Mutating a minibinder against a DUF7678 domain-containing protein

The site on this DUF7678 domain-containing protein asks a binder to recognize a surface of strands and loops where positive charges, negative charges and aromatic rings lie close together. Charged and polar groups are already well served by water, so a binder that covers them has to offer suitable partners in return.

The target sequence is: MWSEGSIKIGSDNFRYWVKHYNEGSQYGIDKGRISKLTLKRHGETVCNYDRGWDIEPADKSTATALAILMKDYN

The starting design is a 74-residue minibinder: MTEEDMYDLLEVDPGFQPEKKQKRILEYGGNDIKRVKRLAKKALKRLEKEGDEKSVKFAKEFLKFLEEEEKKRQ

Predicted starting complex, target first:
């Protein structure tokens, strides 16, 4: 199942796309339900998980956005 | 690795990293190129029916990558 939307952290606006399942798996983030996750800011991919980390958050606002998505979907 | 796993791995997401993804898929299949090719061909047929053109293109590129890897290992 795909979910998409926007998250604002301070002055940073993120678009997100999350593929998630009803149960956790070995392929999910921390063995959770999220198998794919993308965060974009101004068109730039700043975080990407695709059954493995491709791009980890490099700043606090991106890490905060990820934490919110994990709370909501993982 | 199941047919559903292969379909999910071949599905393109907004943060798509093609070279990392090709290597990740092969590793998930235990580097068993013949089995991974069989699963990818089945997933490609399913992707072609659903009309997701980006994922179809990636699946075809992945099959080409596997053919090249098979030749390198001879």
């Amino acid at each position: 199942m795909w979910s998409e939307g926007s998250i604002k952290i301070g002055s940073d606006n993120f678009r997100y796309w999350v593929k998630h399942y009803n149960e956790g798996s070995q392929y999910g983030i921390d063995k959770g339900r999220i198998s794919k996750l993308t965060l974009k800011r101004h068109g730039e991919t700043v975080c990407n998980y695709d059954r493995g980390w491709d791009i980890e958050p490099a700043d606090k606002s991106t890490a905060t956005a990820l934490a919110i998505l994990m709370k909501d979907y993982n | 690795m199941t047919e559903e796993d292969m379909y999910d791995l071949l599905e393109v997401d907004p943060g798509f990293q093609p070279e990392k993804k090709q290597k990740r898929i092969l590793e998930y299949g235990g580097n068993d190129i013949k089995r991974v090719k069989r699963l990818a061909k089945k997933a490609l047929k399913r992707l072609e029916k659903e009309g997701d053109e980006k994922s179809v293109k990636f699946a075809k590129e992945f099959l080409k990558f596997l053919e090249e890897e098979e030749k390198k290992r001879q």

All structures and binding effects described here are computed, and none is measured. In the starting model, the binder meets the target with helix 1, helix 2 and the loop between them. Each mutant is made from the best design so far, called the parent, and is compared with it.

Q17->R changes a glutamine in the binder's loop that rests against target D54. The mutation is expected to weaken binding. The mutant has no reliably modelled position on the target, so its contacts cannot explain the loss. An arginine beside an aspartate suggests a salt bridge, but proximity alone does not ensure that one can form.

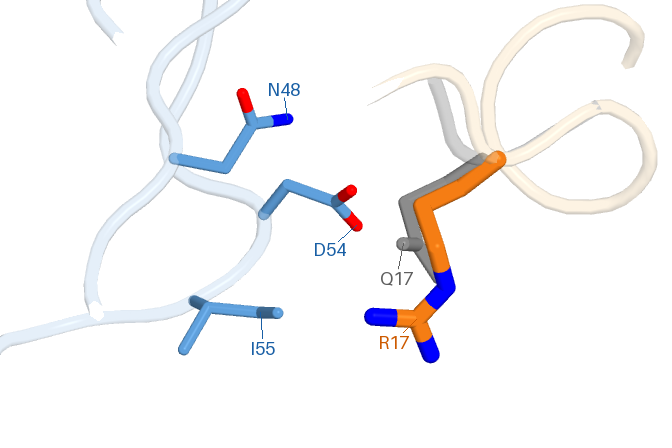
Binder Q17->R near target N48, D54 and I55, with the old side chain in gray, the new one in orange and target residues in blue. Throughout, dashed lines are the polar contacts of just the one model drawn; the text counts only contacts that most of the models share.

K20->E reverses a charge on binder helix 2, where the lysine lies against target D54 and hydrogen bonds to its backbone. The predicted call is little change in binding, and the parent stays. The glutamate makes no lasting contact, while other contacts shift: binder D8, for example, gains a hydrogen bond to target S35 and loses its salt bridge to target K19. The lysine may contribute little, or these shifts may offset its loss.

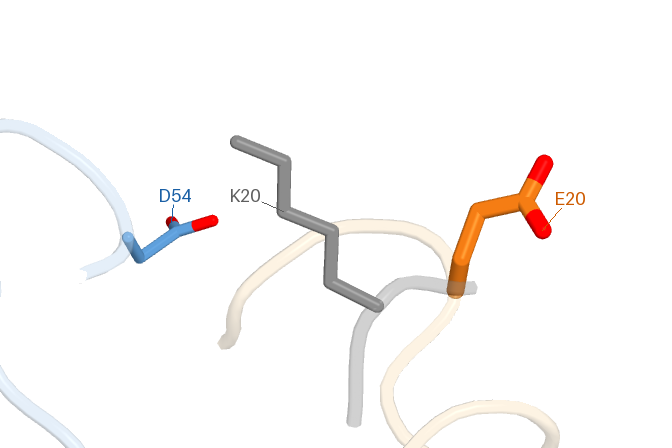
Binder K20->E beside target D54.

Y28->D replaces a tyrosine on binder helix 2 that leans on target Y27 and R51 and hydrogen bonds to the R51 backbone. The calculations indicate that this mutation disfavors complex formation. They yield no dependable bound structure. Aspartate is much shorter and cannot donate a side-chain hydrogen bond when charged, so it probably fails to replace the tyrosine's contacts.

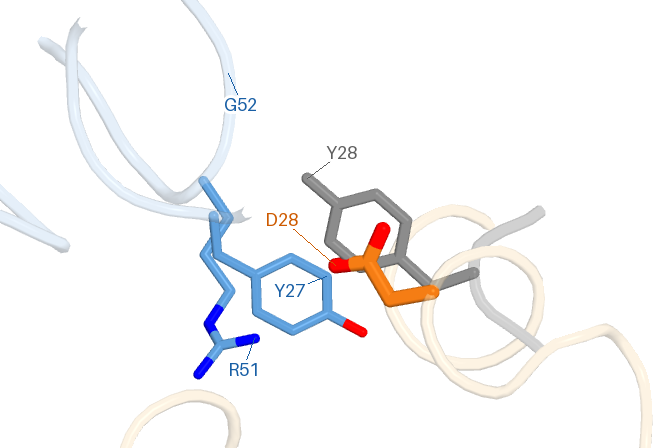
Binder Y28->D with target Y27, R51 and G52.

D8->Y alters a well-connected residue on binder helix 1. The aspartate lies against target K19 and R51 and forms salt bridges with both, along with a hydrogen bond to target Y21 and a backbone hydrogen bond to target K36. Putting tyrosine here should, by prediction, make binding far weaker. No convincing complex emerges. The likely cost is the loss of a negative charge among basic side chains, perhaps compounded by the bulk of the ring.

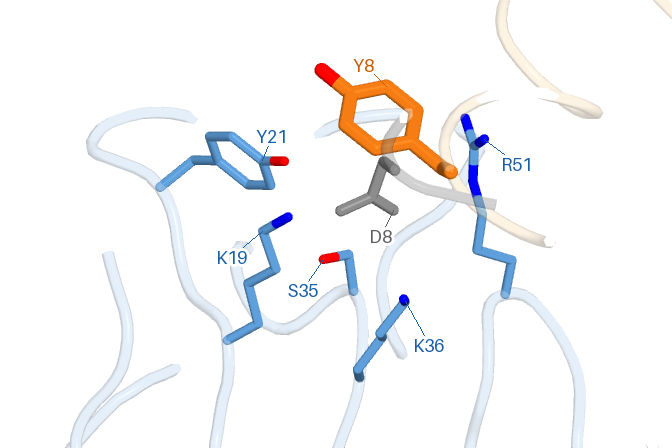
Binder D8->Y among target K19, Y21, S35, K36 and R51.

E11->Q swaps an acid in the binder's loop for its amide. The glutamate touches and hydrogen bonds to target W2, pairs with target K19 and makes a backbone hydrogen bond to target K36. The mutation is expected to weaken binding, and the mutant's placement is uncertain. Because glutamine keeps nearly the same shape and can still hydrogen bond, the missing charge is the most plausible cause.

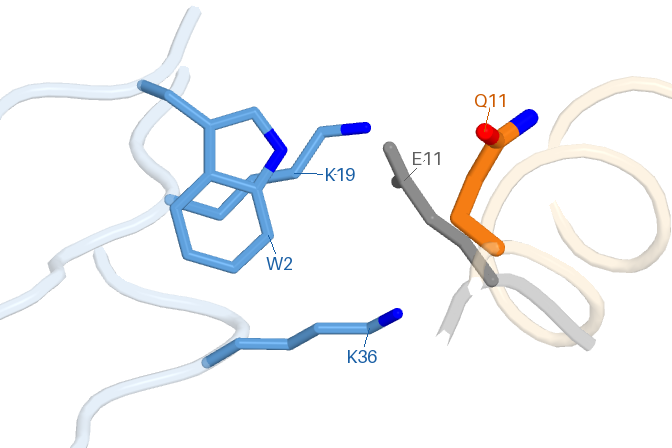
Binder E11->Q with target W2, K19 and K36.

Y28->Q returns to the binder tyrosine that contacts target Y27 and R51 and bonds to the R51 backbone. The predicted call is enhanced binding, and this mutant becomes the parent. Glutamine keeps the contact with target Y27 and the backbone hydrogen bond. It no longer presses on target R51, but binder D5 and R24 now do. Unlike aspartate, glutamine offers reach and a neutral hydrogen bond donor, and being slimmer than tyrosine it may let its neighbors settle around the target arginine.

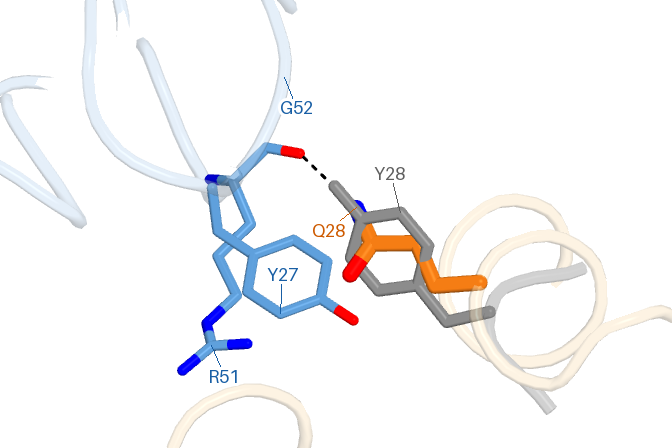
Binder Y28->Q with target Y27, R51 and G52.

P14->H replaces a proline in the binder's loop that sits against target W17 and T38. The calculations indicate that the mutation favors complex formation, so it is carried forward with Y28->Q. Histidine retains both contacts and adds a hydrogen bond to target W17 and a backbone hydrogen bond to target K40. Nearby, binder D13 moves its hydrogen bond from target T38 to N48. The gain may come from the polar ring, from freeing the backbone of proline's constraint, or from both.

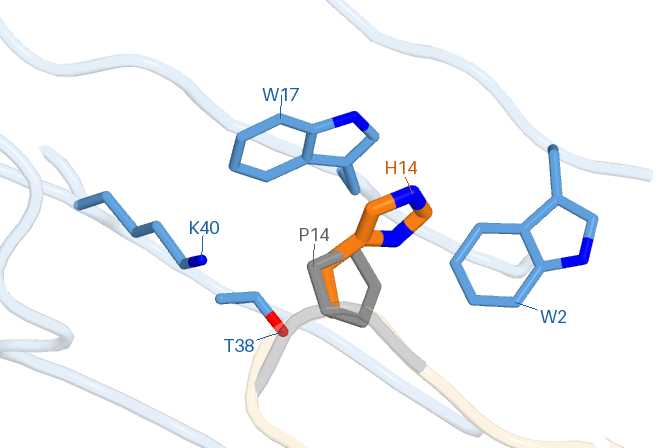
Binder P14->H near target W2, W17, T38 and K40.

D8->S shortens and neutralizes the binder aspartate, which in this parent forms salt bridges with target K19 and R51, hydrogen bonds to target Y21 and S35, and has a backbone bond to target K36. Serine should make the modelled binding far weaker. The mutant cannot be placed on the target with confidence. Since a small residue fares badly here just as a large one does, crowding alone is an unlikely explanation, and the carboxylate itself appears to matter.

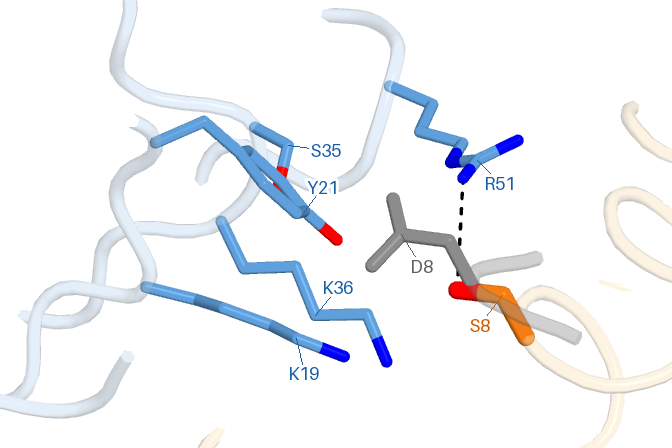
Binder D8->S among target K19, Y21, S35, K36 and R51.

G15->H adds a side chain to a binder loop position that has only backbone hydrogen bonds, to target T38 and N48. The mutation is expected to improve binding, and it joins Y28->Q and P14->H in the parent. In place of the backbone bonds, histidine hydrogen bonds to target T45 and nestles against target T45, N48 and I55. Among other shifts, binder H14 trades its hydrogen bond to target W17 for contact with target W2, binder K20 gains a salt bridge to target D54, and binder D8 loses the one to target K19. The benefit probably comes from covering surface that glycine cannot reach.

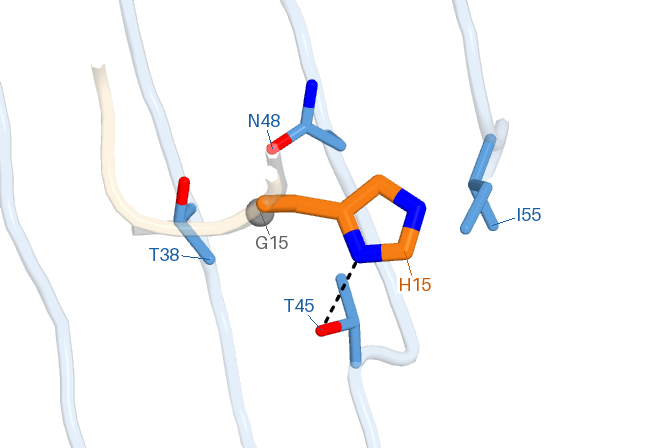
Binder G15->H with target T38, T45, N48 and I55.

D13->N removes the charge from a binder loop aspartate that hydrogen bonds to target N48 and lies against target D50, another acid. The predicted call is greatly reduced binding. No trustworthy bound arrangement is found, and the parent's contacts do not explain why relieving an apparent repulsion costs so much. The carboxylate may help shape the loop or benefit from nearby positive charge, such as target K36.

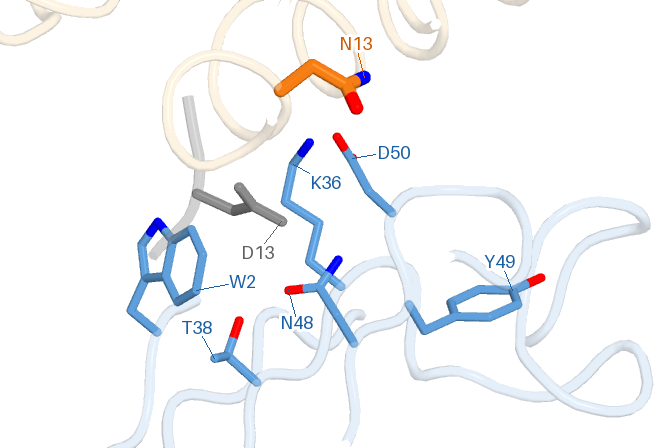
Binder D13->N, laid onto the parent's pose, with target W2, K36, T38, N48, Y49 and D50.

F16->Y adds a hydroxyl to a phenylalanine in the binder's loop that has no persistent contact with the target. The calculations indicate that it is roughly neutral toward complex formation, and it is not kept. Tyrosine finds no steady partner either, which probably accounts for the result. The salt bridge between binder D8 and target K19 reappears without evident benefit.

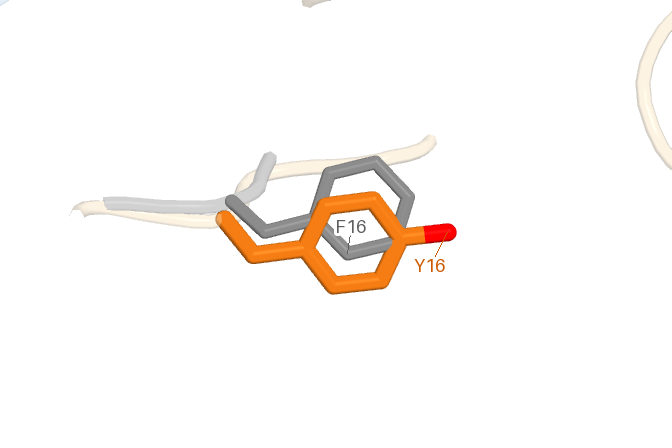
Binder F16->Y, with no target residue close enough to be drawn.

D13->E keeps the charge but lengthens the binder side chain that bonds to target N48 and touches target D50. Adding this mutation should make the computed binding far weaker. The glutamate gives up both contacts and lies against target W2, while binder H14 loses its own contact with that tryptophan. The longer acid seems to disturb the loop's fit. Taken with the asparagine mutant, this suggests that the position needs both the charge and the short reach of aspartate.

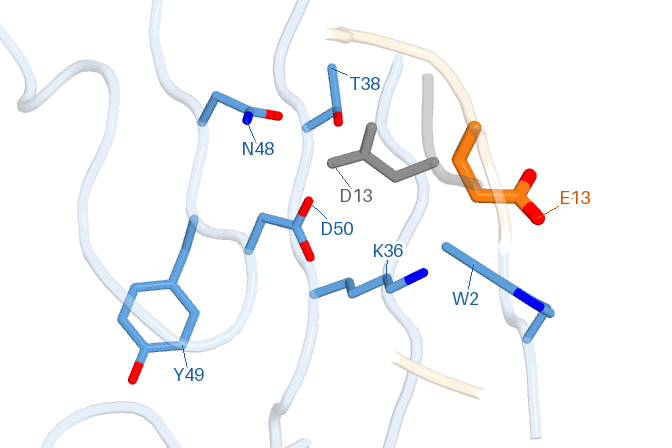
Binder D13->E with target W2, K36, T38, N48, Y49 and D50.

D8->E makes the same extension on binder helix 1, where the aspartate now pairs with target R51, hydrogen bonds to target Y21 and S35, and keeps its backbone bond to target K36. The mutation is expected to weaken binding greatly. Yet glutamate preserves all those interactions and also presses against target K36, so the contacts do not explain the loss. One possibility is that fitting an extra methylene into the same network introduces strain.

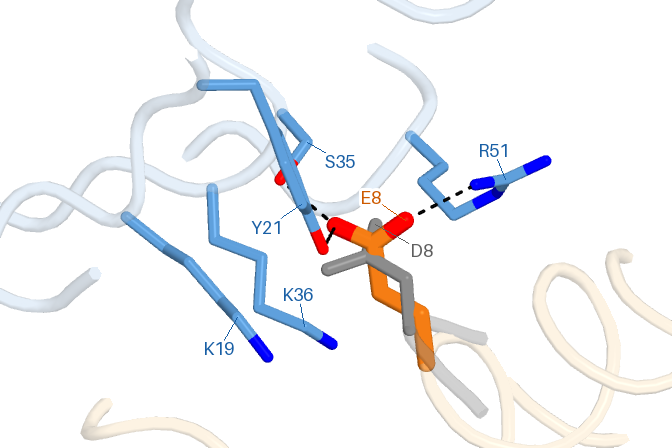
Binder D8->E among target K19, Y21, S35, K36 and R51.

E11->M puts a nonpolar chain in place of the binder glutamate that engages target W2, K19 and K36. The predicted call is sharply reduced binding, with no well-defined complex. Methionine could in principle lie against a tryptophan, but it cannot form a salt bridge and is a poor hydrogen bond acceptor. Nonpolar contact alone appears insufficient here.

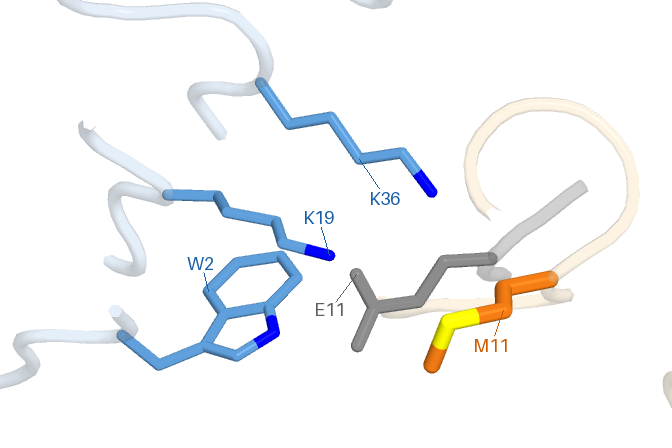
Binder E11->M with target W2, K19 and K36.

D5->Q replaces an aspartate on binder helix 1 that rests against target R51 and forms a salt bridge with it. The calculations indicate that this strongly disfavors complex formation. Glutamine only grazes target Y27 and R51. Although length and charge change together, the lost ion pair is the likely cause, which implies that binder D8 alone is not enough to hold this arginine.

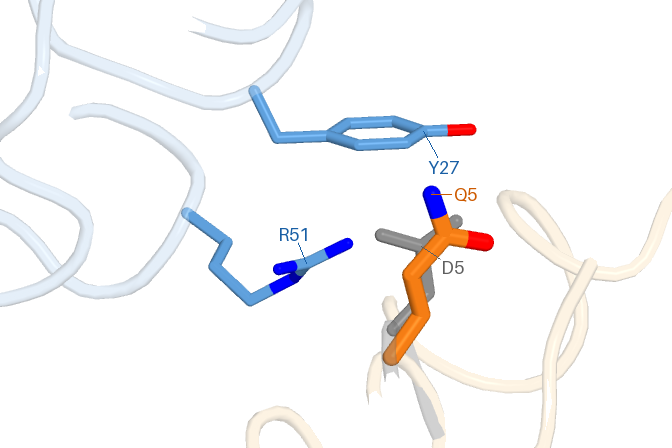
Binder D5->Q near target Y27 and R51.

E70->K reverses a charge on binder helix 4, at a residue with no regular target partner. Adding it should leave predicted binding about the same, and the parent is retained. The lysine also stays out of contact, so the charge at this position seems to matter little to recognition.

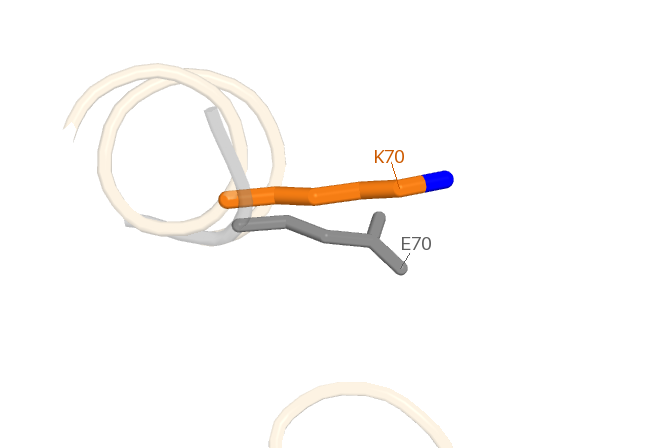
Binder E70->K, with no target residue near enough to be shown.

H14->F exchanges one ring for another in the binder's loop, where histidine lies against target W2, W17 and T38 and makes a backbone hydrogen bond to target K40. The mutation is expected to weaken binding. Phenylalanine keeps the same contacts, but neighboring binder D13 loses its hydrogen bond to target N48. Histidine's advantage may therefore be indirect, with its smaller, polar ring supporting the arrangement of the loop. Its earlier hydrogen bond to target W17 is a poor explanation, since the parent already lacks it.

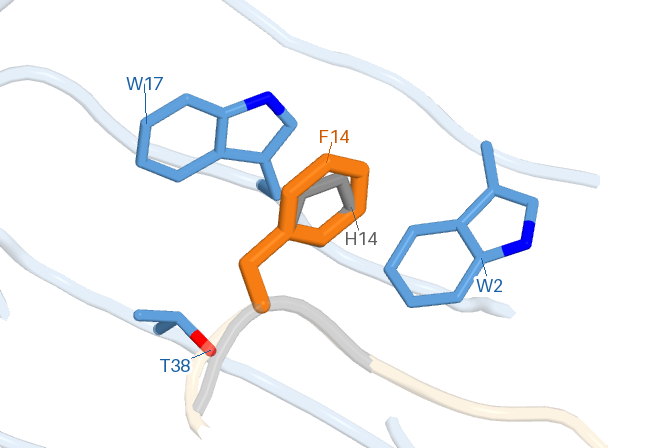
Binder H14->F with target W2, W17 and T38.

E11->K reverses the charge of the binder glutamate that pairs with target K19 and bonds to target W2 and K36. The predicted call is much weaker binding. Lysine merely brushes target K36. Binder D8 also rearranges, gaining salt bridges to target K19 and K36 but losing its hold on target Y21 and S35. Like the glutamine and methionine mutants, this one points to a need for negative charge, and repulsion from the target lysines probably adds to the cost.

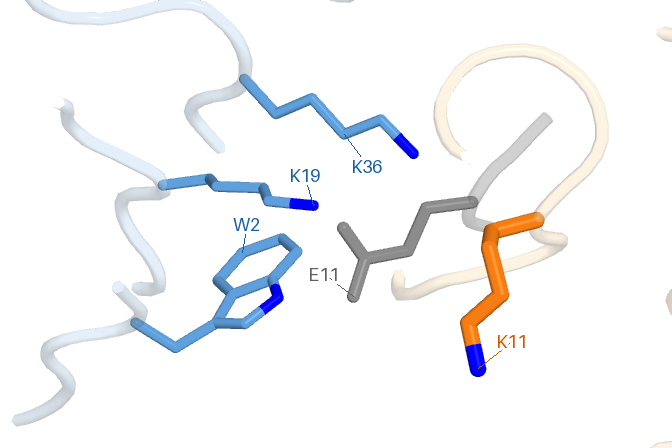
Binder E11->K with target W2, K19 and K36.

V56->I slightly enlarges a residue on binder helix 4 that makes no sustained contact with the target. The calculations indicate an essentially neutral effect on complex formation, and the parent stays. Isoleucine likewise remains outside the interface. The salt bridge from binder D8 to target K19 returns again, and its appearance in both neutral and poorer mutants makes it a weak guide to quality.

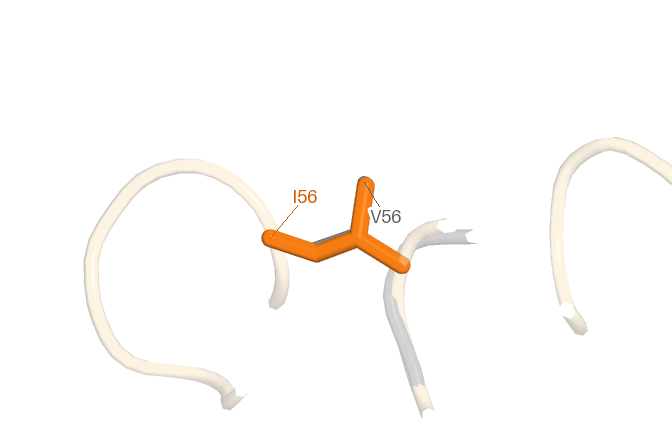
Binder V56->I, with no target residue within drawing range.

The best design carries Y28->Q, P14->H and G15->H. It is predicted to bind far better than the starting design, and its interface is modelled with confidence.

Its sequence is: MTEEDMYDLLEVDHHFQPEKKQKRILEQGGNDIKRVKRLAKKALKRLEKEGDEKSVKFAKEFLKFLEEEEKKRQ

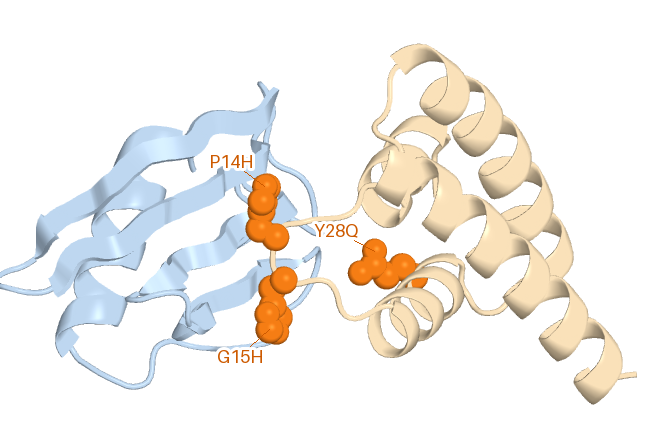
The whole final complex, with the target in pale blue, the binder in pale orange and the side chains that differ from the start as orange spheres.

The predictions favor a binder that presents precisely placed acids from helix 1 and the following loop. Binder D5 and D8 pair with target R51, which binder L9 also touches, and D8 adds hydrogen bonds to target Y21 and S35. Binder E11 engages target K19 and W2, and binder D13 bonds to target N48. Every replacement tried at these acids lowers predicted binding. At binder positions 8 and 13 even glutamate is strongly disfavored, and D13 is worth keeping despite its closeness to target D50.

Around those acids, the predictions favor side chains that combine close contact with polarity: histidine at binder position 14 against target W2, W17 and T38, histidine at 15 against target T45, N48 and I55, and glutamine at 28 reaching target Y27 and the R51 backbone. Binder K21 and R24 form salt bridges with target D50 and D54 respectively, though their importance, like that of L9, is untested. The mutations tried at binder positions 16, 20, 56 and 70 make little predicted difference. The models argue against arginine at 17, aspartate at 28 and phenylalanine in place of histidine at 14, and most strongly against disturbing the acids at 5, 8, 11 and 13.